The target is a cyclophilin-like domain-containing protein from Gammaproteobacteria.

Target sequence: MTAQTKINIAIAGQNVHVALDDTPAARAFIAQLPLTLRFEDYGTTEKISYLPNKLTTEGEPPGYTPVTGDFSYYAPWGNIAVFLKDFSYSRGLVRLGHIESGLEVMNQKGEHEGIVTLLK

Starting binder: MTEEERRARVESLLRIVEKLAEKYADAESVSLRRAGRLARQELTDDDIERYANHINAYAKEVGWREQ

In silico complex, binder last:
């Protein structure tokens, strides 16, 4: 198996493509798709969206230091976190993947509804 | 931290966030205020530190200095 799993987030006719890691948490996220998620600002650093169901984080590192474009999950609150900027080490943060294109679509202020689907 | 220390820490962070949201009234500061108002005293030390880091990142971005 050589193909990386990818997803699309459609926001107001624009697209964000995310390449997902091959991890238990990312697979758990994929299993919930398709989803309609509301992304909202969290400070200047993140767009966040609370998931309807928590993901397993079994086997994941206790935390990590995110970089701009990371598509992550913050387990204690149960939210997707899209990083618009680098941020400090965060315990409880699990990387699911990284945005390949369309970060600028996420980087628009305010709340945005995104339809998340698996790409073929 | 003890429960009392956590409570005091959260209250201190909320006071800062309230000032930031009042002064700048942008989506970013309002989002931090919302998170802090919804926070419960049952937040872990790690949750509180992460919240503090987000507040500090915002404050640095806008040039805020505590007076």
């Amino acid at each position: 198996m050589t193909a990386q799993t990818k997803i699309n987030i459609a926001i107001a006719g624009q697209n964000v493509h995310v390449a997902l890691d091959d991890t238990p948490a990312a697979r758990a996220f994929i299993a919930q798709l398709p989803l309609t998620l509301r992304f909202e600002d969290y400070g200047t650093t993140e767009k966040i969206s609370y998931l309807p169901n928590k993901l397993t984080t079994e086997g994941e590192p206790p935390g990590y230091t995110p970089v701009t474009g990371d598509f992550s999950y913050y387990a204690p609150w149960g939210n997707i976190a899209v990083f618009l900027k680098d941020f400090s080490y965060s315990r409880g943060l699990v990387r699911l993947g990284h945005i390949e294109s369309g970060l600028e679509v996420m980087n628009q202020k305010g709340e945005h509804e995104g339809i998340v689907t698996l790409l073929k | 931290m003890t429960e009392e220390e956590r409570r005091a820490r959260v209250e201190s962070l909320l006071r800062i966030v309230e000032k930031l949201a009042e002064k700048y009234a942008d989506a970013e500061s309002v989002s931090l205020r919302r998170a802090g108002r919804l926070a419960r005293q049952e937040l872990t030390d790690d949750d509180i530190e992460r919240y503090a880091n987000h507040i500090n990142a915002y404050a640095k971005e806008v040039g805020w200095r505590e007076q």

All structures and binding outcomes described here were predicted by computation, and none was measured in an assay.

The first variant combined R34F in the binder's second helix with Y58I in its third, and was predicted to weaken binding. R34 had formed a salt bridge with target E40, and Y58 had rested against target T44. Phenylalanine cannot pair with a carboxylate, and isoleucine has a shorter reach than tyrosine, so either replacement could have contributed. The variant could not be placed reliably on the target.

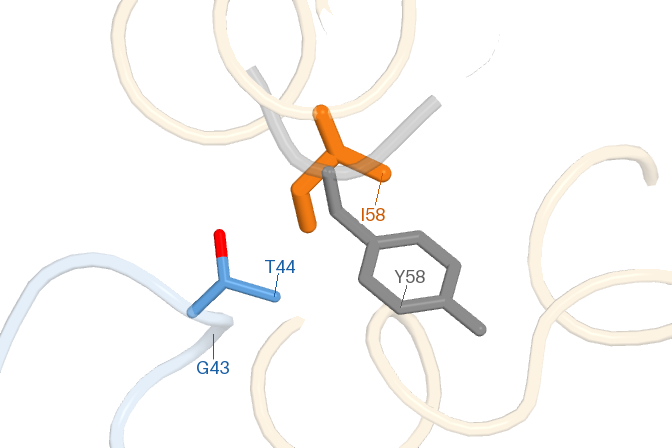
Y58I near target G43 and T44, with the old side chain gray, the new one orange and target residues blue. Here and below, any dashes link polar atoms that lie close in one sampled model; the description keeps to bonds found in a majority of the models.

R34D with A35P, both in the second helix, gave a predicted loss. Aspartate would offer target E40 a like charge in place of its salt-bridge partner. Proline, replacing an alanine that lay against target Y42, could distort the helix. Both explanations are inferences, since the modelled complex was uncertain.

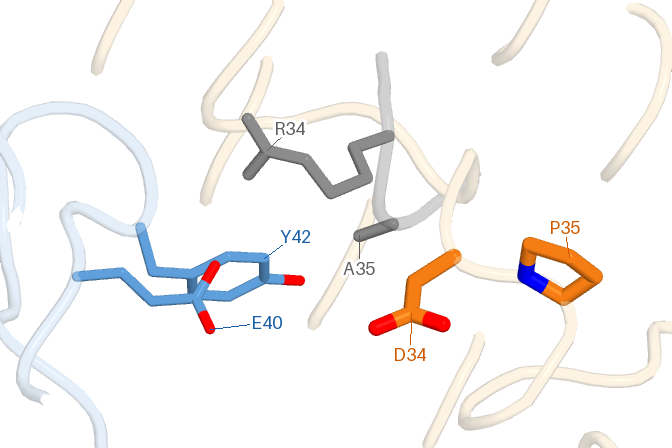
R34D and A35P, superposed on the parent's pose, with target E40 and Y42.

R50K and Y58Q, in the third helix, were together disfavored by the calculation. Binder R50 had paired with target E46 and leaned on target Y74. Lysine keeps the charge but lacks the flat guanidinium group, while glutamine removes the ring that met target T44. No dependable pose emerged, and the starting design remained the parent sequence.

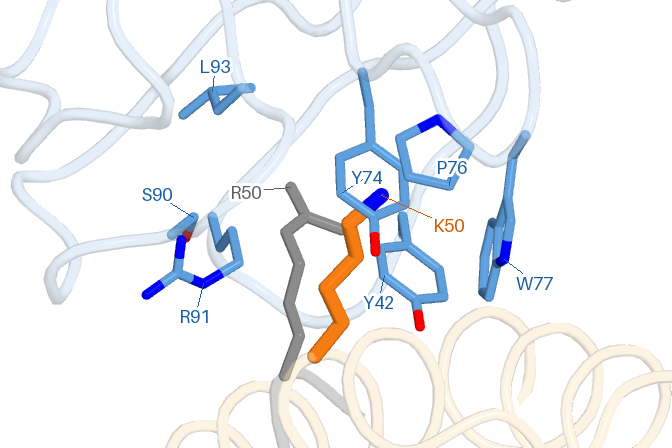
R50K, superposed on the parent's pose, among target Y42, Y74, W77 and S90.

With L38R in the second helix and N53A in the third, predicted affinity was higher. L38 had made no lasting contact, whereas arginine reached target Y50 and W77, packing against both and hydrogen-bonding to the tyrosine. A53 gave up a hydrogen bond to target S88 but stayed against target F87, which binder R50 now touched as well. The added aromatic contacts may have outweighed the lost bond, although neither replacement was tried alone. This variant became the parent sequence.

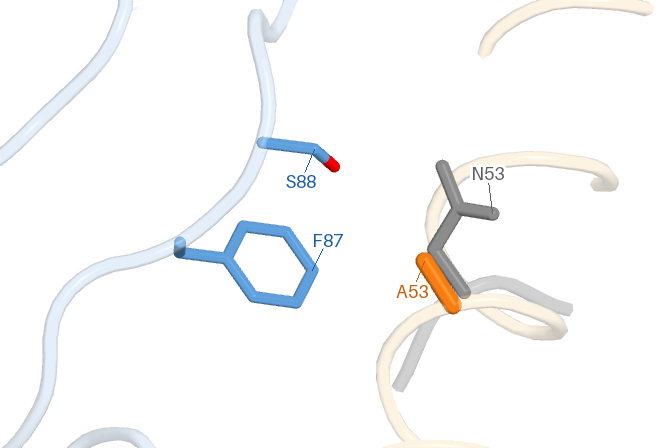
N53A beside target F87 and S88.

The single replacement R38E was predicted to weaken binding. Glutamate cannot reproduce arginine's long, positively charged contact with target Y50 and W77, and would bring a negative charge near target E40. That could explain why no well-defined complex was obtained.

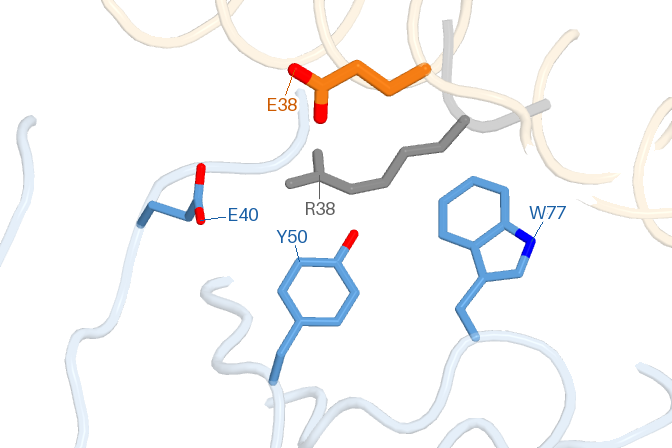
R38E with target E40, Y50 and W77.

S31Y in the second helix and H54E in the third produced a large predicted loss. The small S31 had fitted against target D41 and hydrogen-bonded to the backbone of target G43, where tyrosine may be too bulky. H54 had nestled against target Y42 and F87 and hydrogen-bonded to target E46, which a glutamate would probably repel. The variant's position on the target was unresolved.

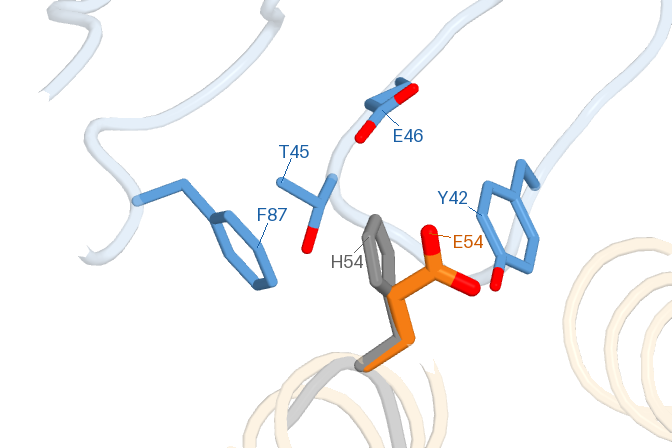
H54E, superposed on the parent's pose, with target Y42, T45, E46 and F87.

Predicted affinity was much lower for R38P combined with D47A, in the third helix. Proline would remove the arginine's contacts with target Y50 and W77 and might bend the second helix, while alanine cannot keep D47's hydrogen bond to target Y74. No trustworthy structure was available to distinguish these effects.

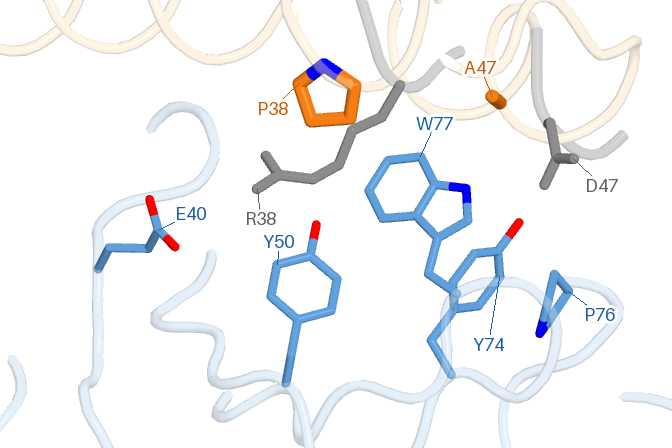
R38P and D47A near target Y50, Y74 and W77.

E28L with R38M, both in the second helix, was strongly disfavored by the calculation. E28 had lain along the target's G43–T44 loop and formed a salt bridge with target K109. The two hydrophobic side chains could supply neither that bridge nor the hydrogen bond to target Y50, a possible reason why the binder found no settled pose.

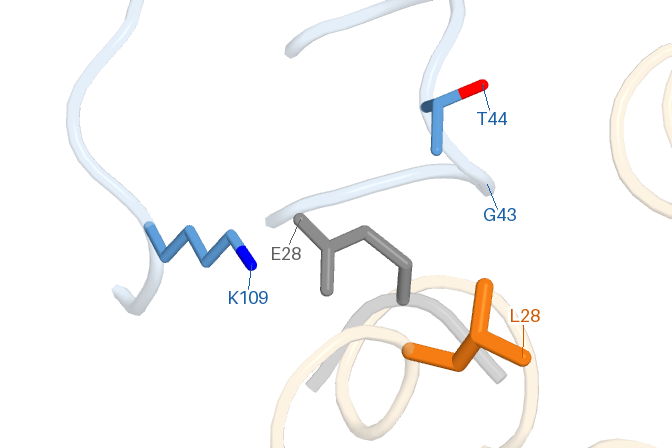
E28L, superposed on the parent's pose, with target G43, T44 and K109.

The third-helix pair D47N and H54F was predicted to weaken binding greatly, leaving the binding geometry uncertain. Asparagine might still hydrogen-bond to target Y74, though without aspartate's charge. Phenylalanine keeps a ring to set against target Y42 and F87, but has no donor for target E46.

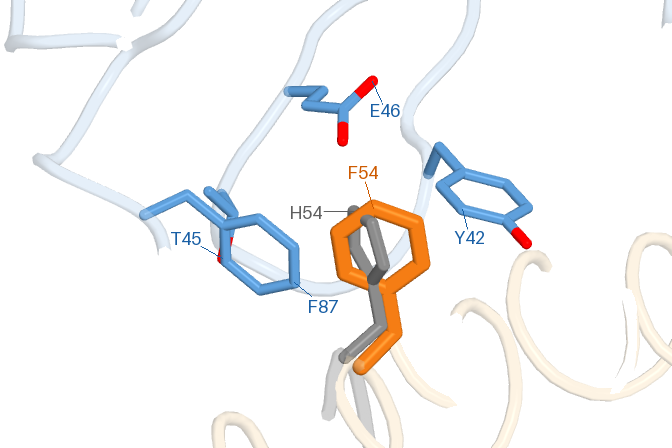
H54F among target Y42, T45, E46 and F87.

Combining R38A with D46K, early in the third helix, brought a large predicted loss. Binder D46 had formed a salt bridge with target R91, so lysine would turn attraction into repulsion. Alanine is also too short to span the distance that R38 covered to target Y50 and W77. The calculation gave no reliable arrangement of the two proteins.

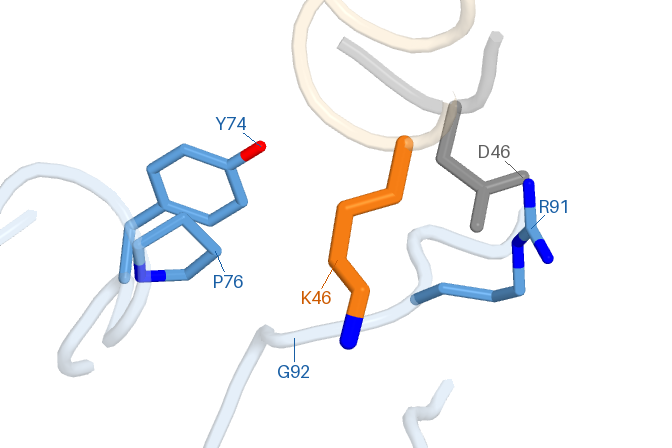
D46K near target Y74, P76 and R91.

H54Y, made alone, left predicted affinity much lower. No credible pose was found, but the result showed that an aromatic ring with a hydrogen-bond donor was not sufficient here. Histidine's compact ring probably reached target E46 while fitting between target Y42 and F87 in a way that the longer tyrosine could not.

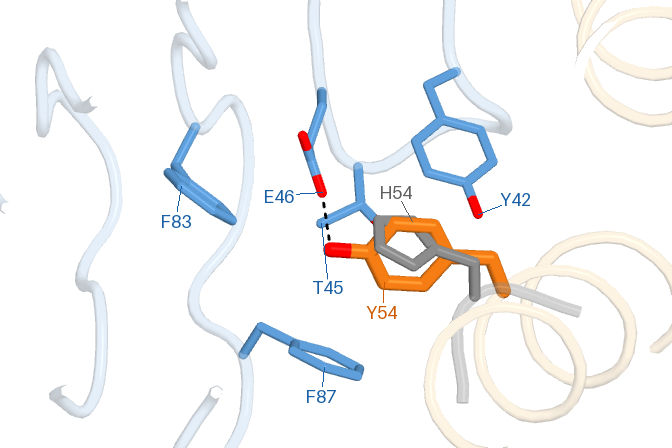
H54Y with target Y42, T45, E46, F83 and F87.

E28D with R38F was disfavored by the calculation. D28 kept the salt bridge to target K109 and the contacts with target G43 and T44, but its carboxylate lay close to that of target D41. F38 still packed against target Y50 and W77, without the hydrogen bond. Either the repulsion or the missing bond may have been costly.

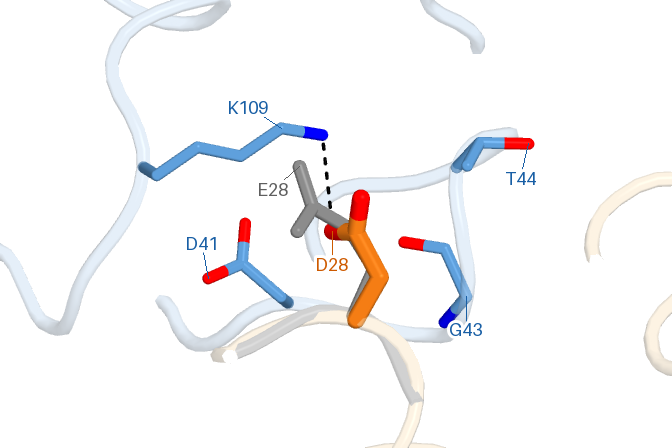
E28D with target D41, G43, T44 and K109.

E42D, in the loop between the binder's second and third helices, left predicted affinity essentially unchanged. The shorter side chain lost its contact with target W77, as did binder R38, suggesting that these particular contacts contributed little. The parent sequence was retained.

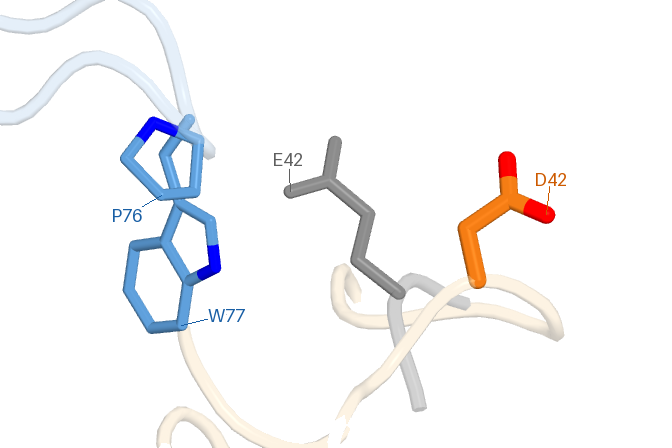
E42D near target P76 and W77.

E22S in the first helix and A57E in the third gave a predicted gain. Neither residue at position 22 made steady contact with the target. A57 had only grazed target T44 and T45, while the longer glutamate lay against target F87, presumably through its methylene groups. That contact may have helped, though its effect was not isolated. Both replacements entered the parent sequence.

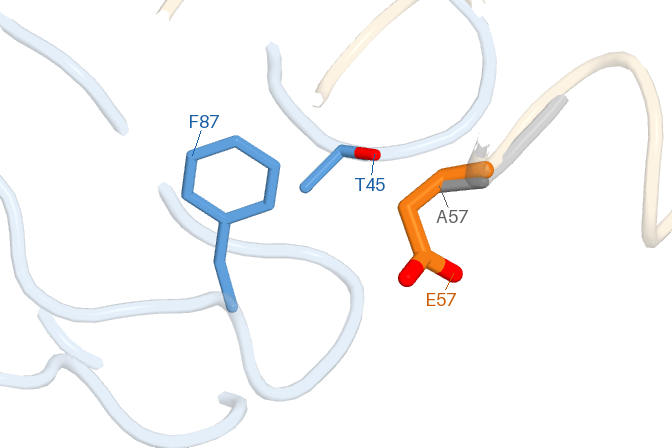
A57E with target T45 and F87.

The third-helix replacements D46Y and Y58M were predicted to weaken binding sharply. Tyrosine at 46 would forfeit the salt bridge to target R91, and methionine at 58 would exchange the ring against target T44 for a flexible chain. With no convincing pose, the responsibility could not be divided.

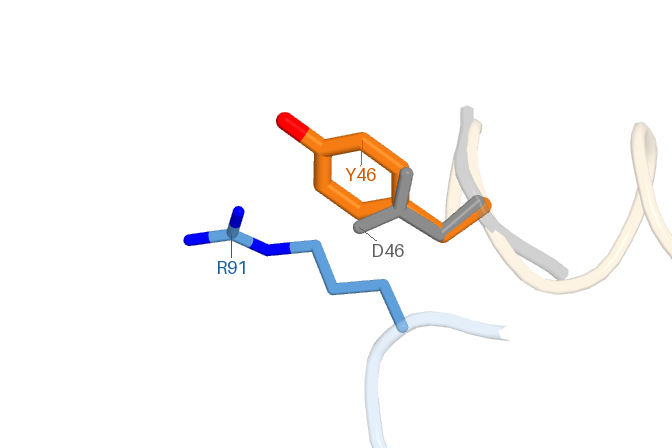
D46Y beside target R91.

E42N and R65E, in the connecting loop and the binder's C-terminal tail respectively, were favored by the calculation. Position 42 only brushed target P76 and W77 before and after, and position 65 had no sustained contact in either form. The contacts therefore did not explain the gain. Both replacements were carried forward.

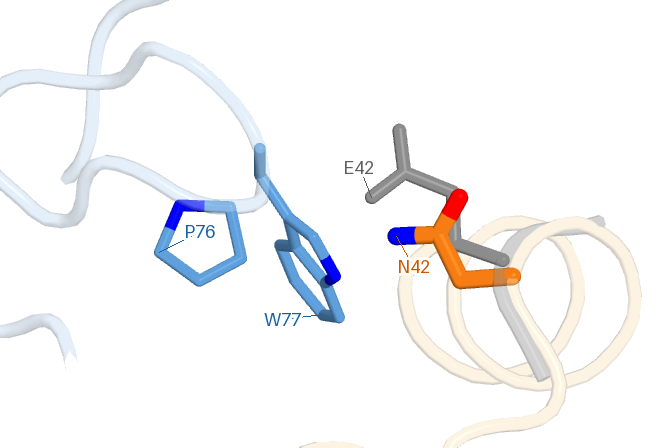
E42N near target P76 and W77.

A39I, in the second helix, yielded a large predicted gain. Alanine had scarcely reached target W77, whereas isoleucine packed against it, probably covering more of the indole ring with nonpolar surface. Other contacts shifted too: binder A35 left target W77, binder R50 met target S90, and binder E28 came close to the like-charged target D41. The variant became the parent sequence.

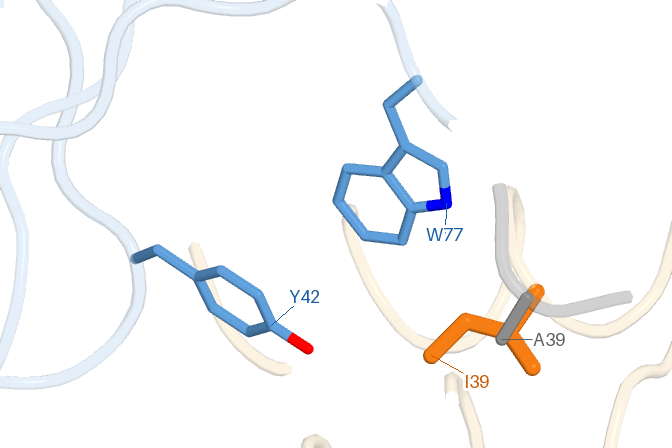
A39I with target Y42 and W77.

S31Q with H54M was strongly disfavored by the calculation, and its pose was indeterminate. Glutamine may be too long for serine's close approach to the backbone of target G43. Methionine could offer nonpolar contact to target Y42, T45 and F87, but not histidine's hydrogen bond to target E46.

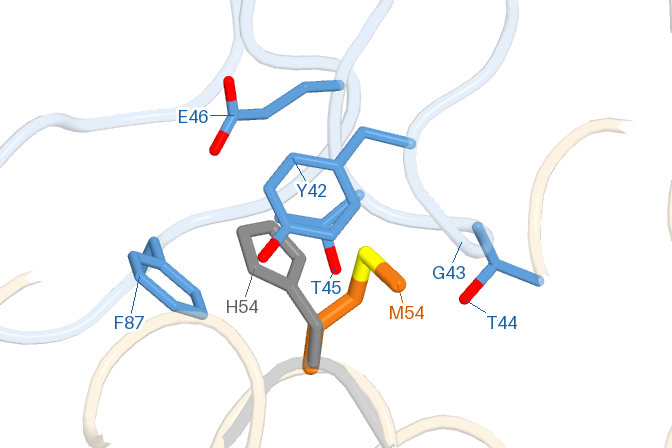
H54M, superposed on the parent's pose, with target Y42, T45, E46 and F87.

The best design overall carried E22S, L38R, A39I, E42N, N53A, A57E and R65E. Its predicted affinity was much higher than that of the starting binder, and its interface was modelled with confidence.

Final binder: MTEEERRARVESLLRIVEKLASKYADAESVSLRRAGRRIRQNLTDDDIERYAAHINEYAKEVGWEEQ

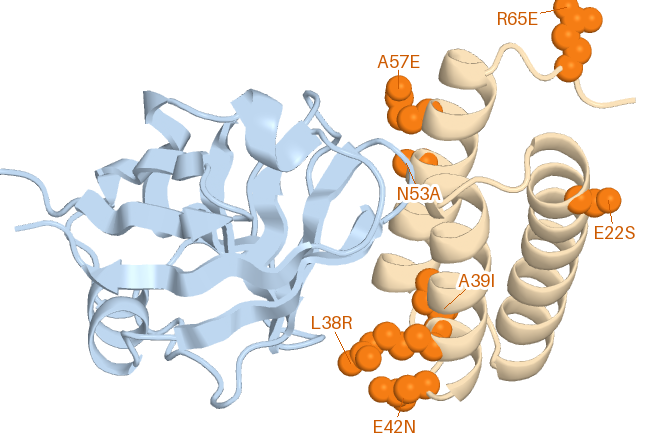
The final complex, with the target pale blue, the binder pale orange and the side chains that differ from the start shown as orange spheres.

The predictions favor a binder whose second and third helices cover the target's aromatic residues and meet the surrounding charges with their opposites. The clearest single gain came from a branched hydrophobic side chain, I39, against target W77. Arginine was preferred at 38, against target Y50 and W77, although its hydrogen bond was absent from the final model. Histidine was preferred at 54, touching target Y42 and F87 and bonding to target E46. Binder L32, A35 and Y51 also covered target Y42, and A53 lay against target F87.

The final model paired binder E28 with target K109, R34 with target E40, D46 with target R91, R50 with target E46, and E61 with target K85. It also kept the small S31 at the backbone of target G43, D47 hydrogen-bonded to target Y74 and W77, and Y58 against target T44. Support for these choices is less direct, since they were altered only in pairs of replacements or, for E61, not at all. The calculations argue against tyrosine at 54 and glutamate at 38, and more tentatively against reversing salt-bridge charges, enlarging residue 31 or putting proline in the second helix.